# Shaping a minibinder against a Crp/Fnr family regulator

The target, a Crp/Fnr family transcriptional regulator from Solirubrobacterales: MATSTEDTVALLARVPTFEALGPEELSRVAEVAVPRRYEPGRVIFREGDASDTCYVLKNGHVRVIREHADGRTITLANFGPGDIFGELAMFEDERRSATIETLDDVEAIAILGSDMRRLMREHPDIAVKLVVSLGRRLRAANERIASQSFQTVQSRVANVVTQLVKEAQDEGAGERDVLVSATQADIAKLAGSSRESASRFLAVLERAGVIEQGRGKLTVHDPSALERYVY

The starting binder, with three helices and 79 residues: SEEEEEQAELLRKFFEAQDEVLRMVFELFRKALEEGDFDKADEILALFERLVRKHEAIEGNPELAVRLMEELIEELKKF

Computed backbone of the complex, before any changes:
């Protein structure tokens, strides 16, 4: 019969964060890991709470939010399986920097911050997963800053495409069905946009029949249609 | 126009700085762990976590965001 520790080891082996660990390492994690279950809409901890516990998501999704003084909430990031949150518990005298709320049924692994720090020193693969998790948070924060501060991705991308069309027309292309040599990555870079945001808008234009995308190129069927996005 | 060019340049710097921070943090953190230099790994992690928290608090100030990322890049070069 499997022991309680063996049952926990089997559970942990299915958590992406721990996927690189062997049986001995998983047993060490199991000694300090406490499985937790949450229903949708539960708050795991709030901004300002004392911080002593890290969490690793096994299943489900959470959002990272901050409450404004006027009661509005701002979603800073969404996390899913394998992500780590509450990492401030690894640093003494830190308080929770955000509120964590579940979006669906969540299974998480709770580990004391001191134990998590020790585990990361012993098992670099876990530590790398934390850095990856923080990286996803930075990207989400920066996307929010960009959308609040700059003209919409739509306008910036439309400007780039319009300029590429103009260059092609100066070289002899017609007024319609203008072929432009550029990748989505090229356009995102020129527009000062994330790849995801530029790709989303280009897909909108394609569904509207304004452009047709190909490998390393696009055909702009109706350049004048871009004008409603440029300001 | 001049304003559009300035905005595009700031945005370019913004996302380029993000890519550089992420690349440097990942590479330096992994290297510190591989070398067994856990004090250095802790320092890198703390600096990066602090940057992430600051960015999560910024509202409509991309110049500040670029400045903070560039400051971290300069700190990371010392490692």

The site is largely helical. Target residues Phe91, Leu130, Val131, Leu134, Leu138, Ile145 and Phe150 form a long nonpolar surface, bordered by Arg121, Arg137 and Arg139. The binder covers it mainly with helices 1 and 2. Residues numbered above 79 always belong to the target, and lower numbers are the binder's unless stated otherwise.

All complexes here are modelled, and all binding outcomes are predictions rather than measurements. Each variant is compared with the parent sequence, meaning the best design so far.

## Helix 2 and the nonpolar surface

Q: What do L45F and R53D do to the strength of the complex?

A: They are predicted to weaken it greatly. In the parent sequence, Leu45 rests against target Phe91 and Leu130, while Arg53 forms a salt bridge with Glu94. The variant cannot be placed reliably, so crowding by the ring and repulsion between Asp53 and Glu94 are only possibilities.

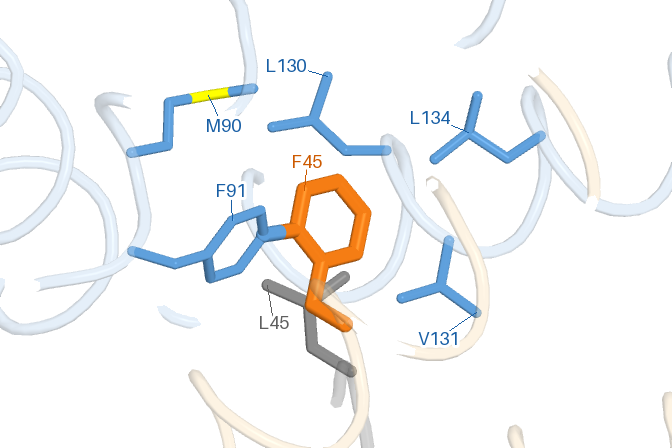
L45F, with the old side chain gray, the new one orange, and target residues including Phe91 and Leu130 blue. Dashes in these pictures mark polar contacts in a single prediction; the text goes by what most predictions agree on, which may be fewer bonds.

Q: Does E16L with F48R favour or disfavour binding?

A: It strongly disfavours predicted binding. Glu16 has no stable target contact, whereas Phe48 lies against Leu134 and Gly135. No dependable arrangement emerges for the variant, but burying a charge on that nonpolar patch is a plausible cost.

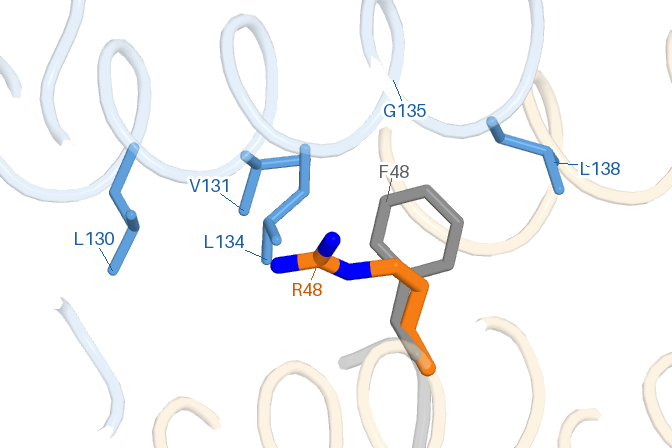
F48R near target Leu134, Gly135 and Leu138, with the variant laid onto the earlier pose.

Q: What happens to binding if we go with D42F and L45M?

A: Predicted binding improves. Asp42 gives up a salt bridge to target Arg121, and Phe42 instead nestles among Phe91, Arg117, Met120 and Arg121. Met45 keeps leucine's partners and adds Met120, Ala127 and Val131. Broader nonpolar contact probably outweighs the lost ion pair. This variant becomes the parent sequence.

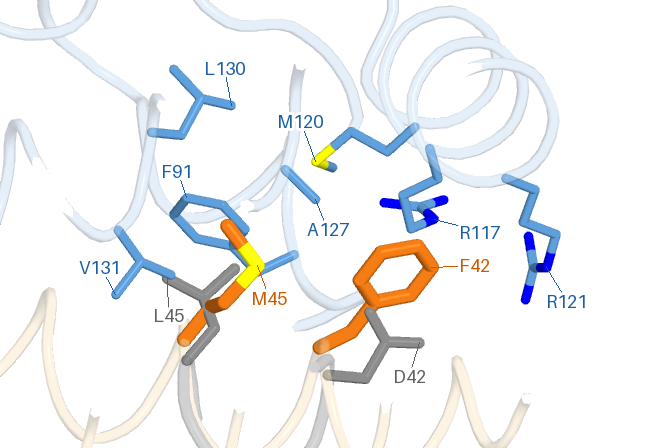
D42F and L45M among target Phe91, Arg117, Met120, Arg121 and Leu130.

## The polar borders

Q: Does R50Q with G60A help or hurt?

A: Neither, in the prediction. Arg50 touches target Leu88 and pairs with Glu92 and Glu94, while Gln50 only grazes Glu92, suggesting that these salt bridges add little. In the loop, Ala60 keeps glycine's backbone hydrogen bond to Gln148. The parent sequence stays.

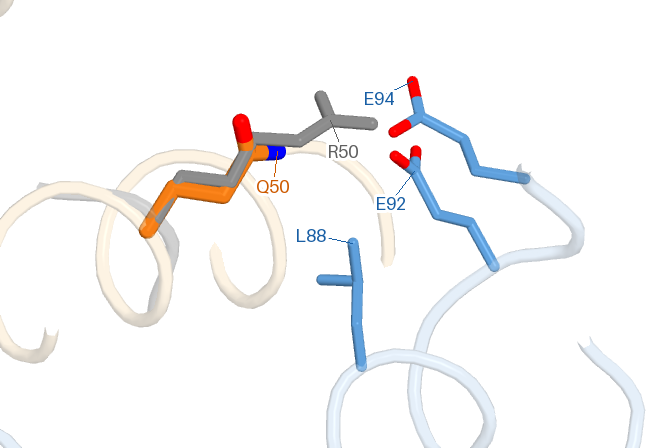
R50Q beside target Leu88, Glu92 and Glu94.

Q: Are Q18E and A46V good or bad news for binding?

A: Bad news, as modelled. On helix 1, Glu18 keeps glutamine's hydrogen bond to target Asn142 and gains a salt bridge to Arg139, but loses its packing against Asn142. On helix 2, Val46 meets Phe91 where alanine met Glu92. These contacts do not clearly explain the decline.

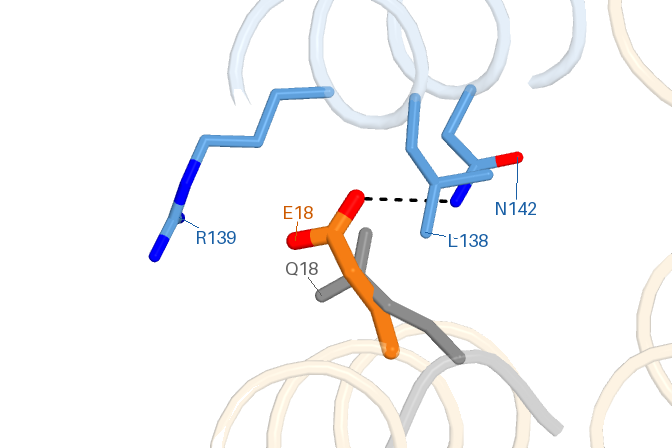
Q18E beside target Leu138, Arg139 and Asn142.

Q: What do F42E and E56L do to the strength of the complex?

A: They weaken the modelled complex. Glu42 retains only a salt bridge to target Arg121 in place of the ring's broad packing. At the end of helix 2, Leu56 trades a salt bridge with Arg137 for contact with Ala141. Losing the ring is a likely cost, though either substitution could contribute.

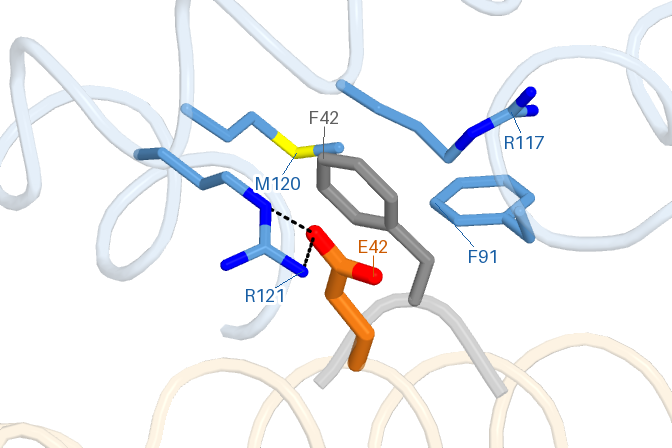
F42E among target Phe91, Arg117, Met120 and Arg121.

## The binder's loop and its neighbours

Q: Does F14L with I58V favour or disfavour binding?

A: It is predicted to do neither. On helix 1, Leu14 keeps target Asn142 but loses Ile145. In the loop, Val58 still touches Ile145 but lacks the backbone hydrogen bond to Arg144. New helix 1 contacts, including a hydrogen bond from Gln7 to Ser149, may compensate.

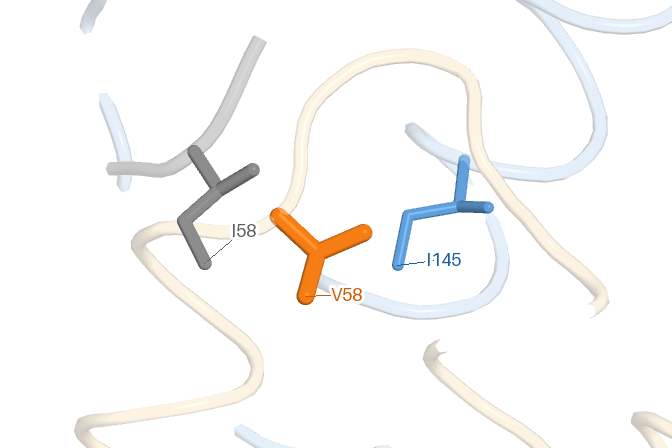
I58V beside target Ile145.

Q: What happens to binding with M45L and H55Q?

A: Predicted binding is roughly unchanged. Leu45 keeps only target Phe91 and Val131 from methionine's partners. Gln55 loses Ile145 but preserves histidine's contact with Leu138 and hydrogen bonds to Asn142 and Arg144. Methionine's extra reach seems dispensable, which points toward Phe42 in the earlier gain.

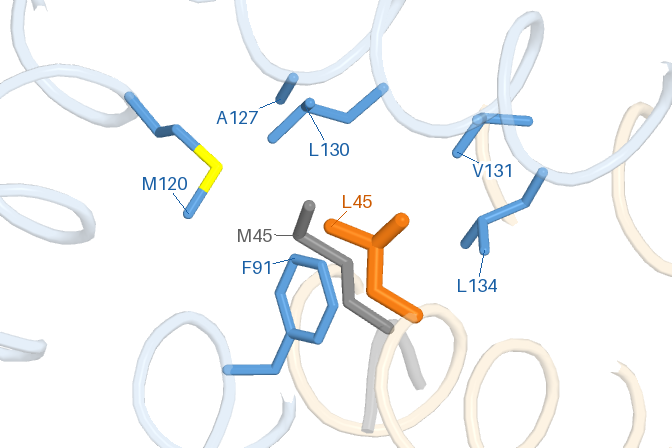
M45L among target Phe91, Met120, Leu130 and Val131.

Q: Do F14L and E59Y help or hurt?

A: Neither, by the computed result. Leu14 again loses target Ile145. Glu59 hydrogen bonds to Gln148, whereas Tyr59 lies against Gln148 and Arg156 and hydrogen bonds to Gln151 and Asn159. The added loop contacts bring no evident net benefit, and the parent sequence stays.

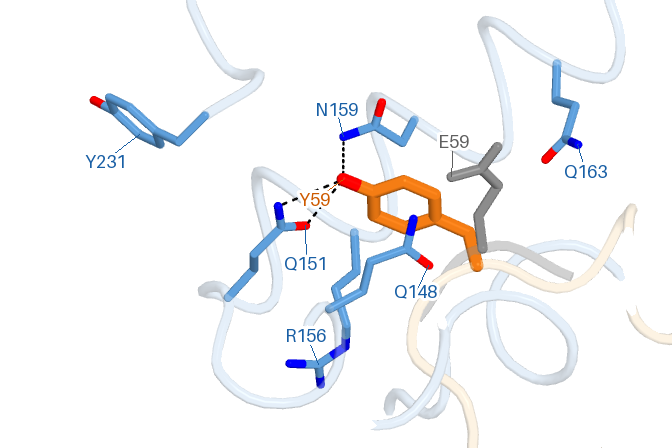
E59Y near target Gln148, Gln151, Arg156 and Asn159, with the old binder laid onto the new pose.

## Along the length of helix 2

Q: Is F42K with R50Y good or bad news for binding?

A: Very bad news, according to the prediction. It removes both the Phe42 packing and the Arg50 salt bridges. The variant's placement is uncertain, but lysine would plausibly be repelled by target Arg117 and Arg121.

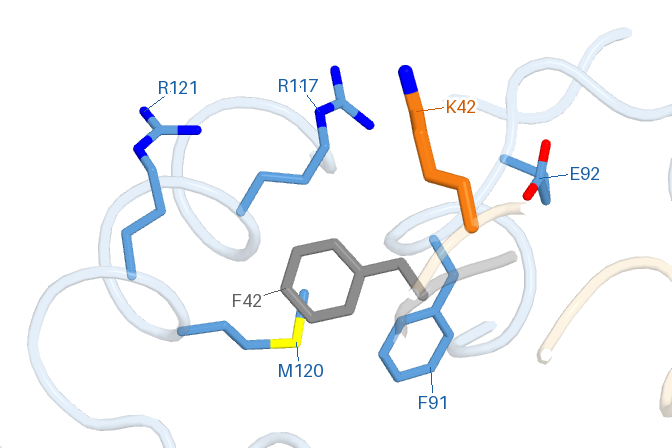
F42K near target Phe91, Arg117, Met120 and Arg121.

Q: What do F48L and E56Y do to the strength of the complex?

A: They are predicted to strengthen it. Leu48 keeps target Leu134 but releases Gly135 and Leu138. Tyr56 gives up the Arg137 salt bridge and settles against the target's Leu76 and Ala141, keeping the backbone hydrogen bond to Arg144. A ring may cover this nonpolar spot better than glutamate can. Elsewhere, binder Asp19 gains a salt bridge to Arg139. Both substitutions join the parent sequence.

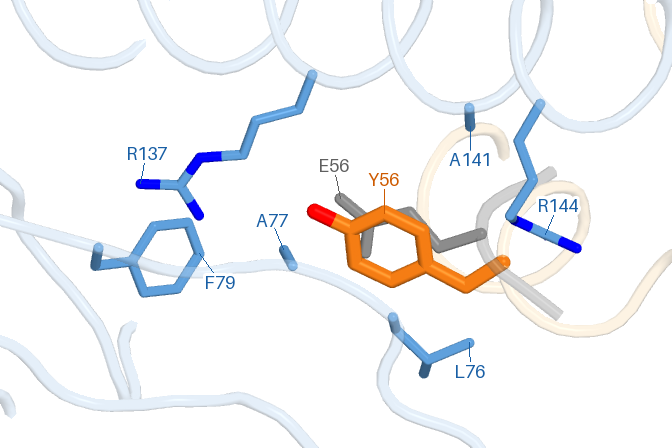
E56Y near target Leu76, Arg137, Ala141 and Arg144, with the old binder laid onto the new pose.

Q: Does L48F with I58V favour or disfavour binding?

A: It does neither in the model. Phe48 regains target Gly135 and Leu138, while Val58 again loses the backbone bond to Arg144. Position 48 appears to accept either nonpolar residue, suggesting that Tyr56 mattered more in the preceding gain. Neither substitution is kept.

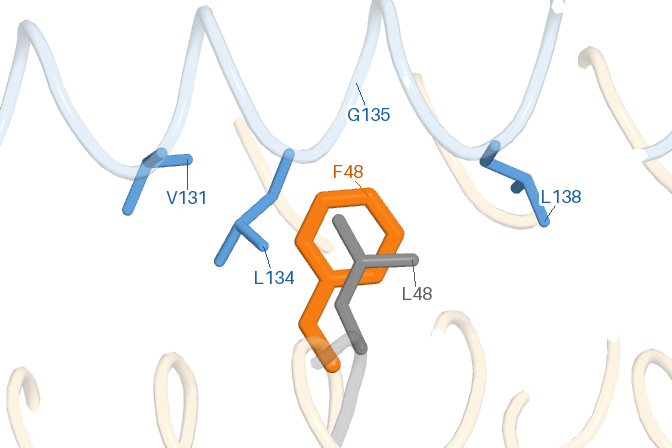
L48F against target Val131, Leu134, Gly135 and Leu138.

## The target stretch from Gly135 to Phe150

Q: What happens to binding if we go with L22F and A65K?

A: Predicted binding gets weaker. Phe22 touches target Gly135, Leu138 and Arg139 just as leucine does, and position 65 on helix 3 remains peripheral. However, the binder shifts, and helix 1 loses contacts from Leu11 to Phe150 and from Gln18 and Asp19 to Arg139. The larger ring may wedge that helix outward.

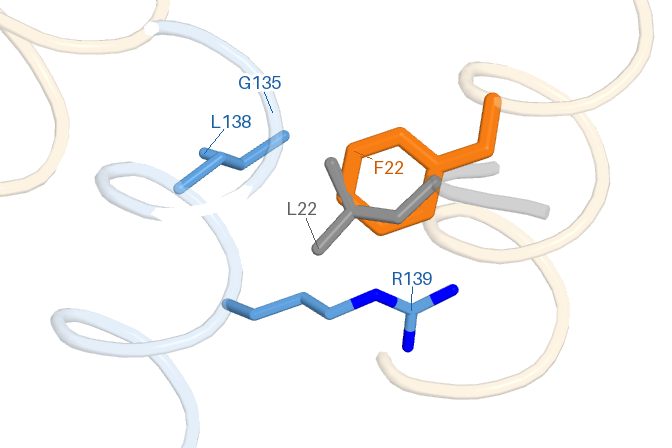
L22F against target Gly135, Leu138 and Arg139.

Q: Do Y56E and N61D help or hurt?

A: They hurt predicted binding. Glu56 recovers the Arg137 salt bridge but abandons target Leu76 and Ala141. Loop position 61 only brushes Ile145 and Ser149 before and after, so the lost tyrosine packing is the likelier cause.

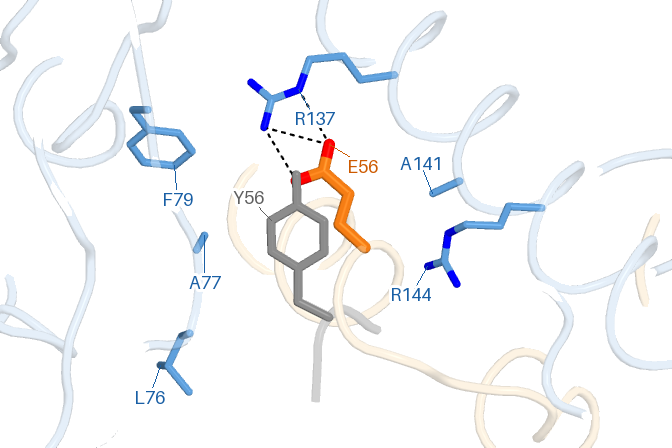
Y56E near target Leu76, Arg137, Ala141 and Arg144.

Q: Are Q18E and Y56E good or bad news for binding?

A: Bad news, with a large predicted loss. Glu18 adds a salt bridge to target Arg139 while keeping the Asn142 hydrogen bond, and Glu56 swaps tyrosine's packing for a bridge to Arg137. Both substitutions have appeared in other weakened variants. Perhaps these ion pairs cannot repay the cost of stripping water from the charges.

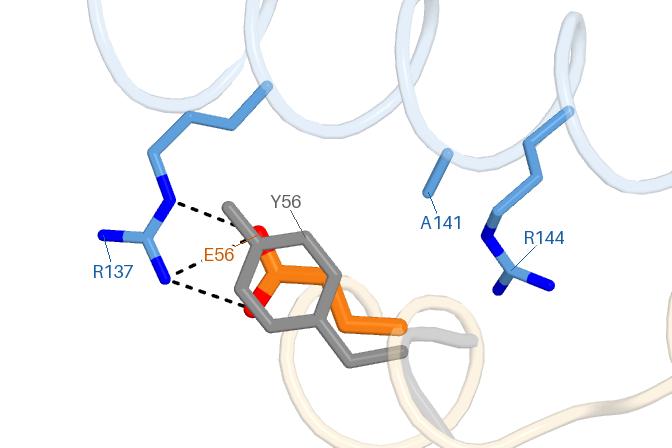
Y56E near target Arg137, Ala141 and Arg144, with the old binder laid onto the new pose.

Q: What do L11S and F15K do to the strength of the complex?

A: They greatly weaken it in the prediction. Ser11 still touches target Phe150, but offers less nonpolar surface than leucine. Phe15 skims Glu143 and Ala146, while Lys15 finds no lasting partner. Contacts from Leu33 to Pro124 and Gly60 to Gln148 also disappear. Reduced nonpolar cover may matter, though the contacts only partly explain so large a loss.

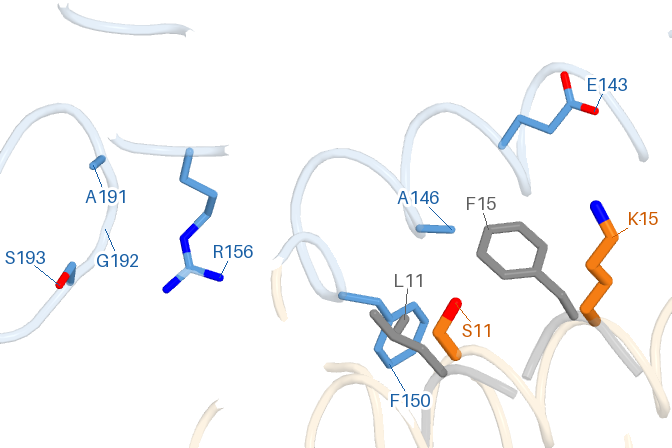
L11S and F15K near target Glu143, Ala146 and Phe150.

## The whole interface

The best design carries D42F, L45M, F48L and E56Y. It is predicted to bind far better than the starting binder, and its interface is modelled with confidence.

Its sequence: SEEEEEQAELLRKFFEAQDEVLRMVFELFRKALEEGDFDKAFEIMALLERLVRKHYAIEGNPELAVRLMEELIEELKKF

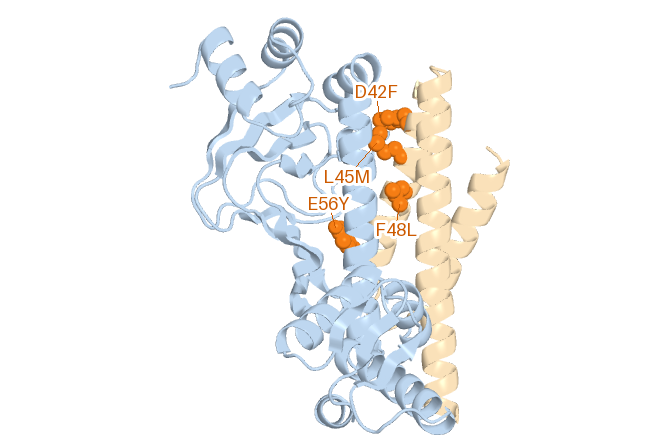
The final complex, with the target pale blue, the binder pale orange and the side chains changed from the start as orange spheres.

Because substitutions come in pairs, preferences at single positions are inferences. The predictions favour an aromatic residue toward each end of binder helix 2: Phe42 by target Phe91 and Arg117, and Tyr56 by target Leu76 and Ala141. Between them, they favour methionine or leucine at 45 and leucine or phenylalanine at 48. On helix 1, they favour keeping nonpolar Leu11, Phe15 and Leu22. Target Asn142 appears well served by uncharged hydrogen bonding partners, namely Gln18 and either histidine or glutamine at 55.

The predictions argue against charges at 18, 42, 48 and 56, against phenylalanine at 22 or 45, and against making 11 and 15 polar together. Although arginines border this site, well-fitted nonpolar packing generally fares better in the models than an added salt bridge.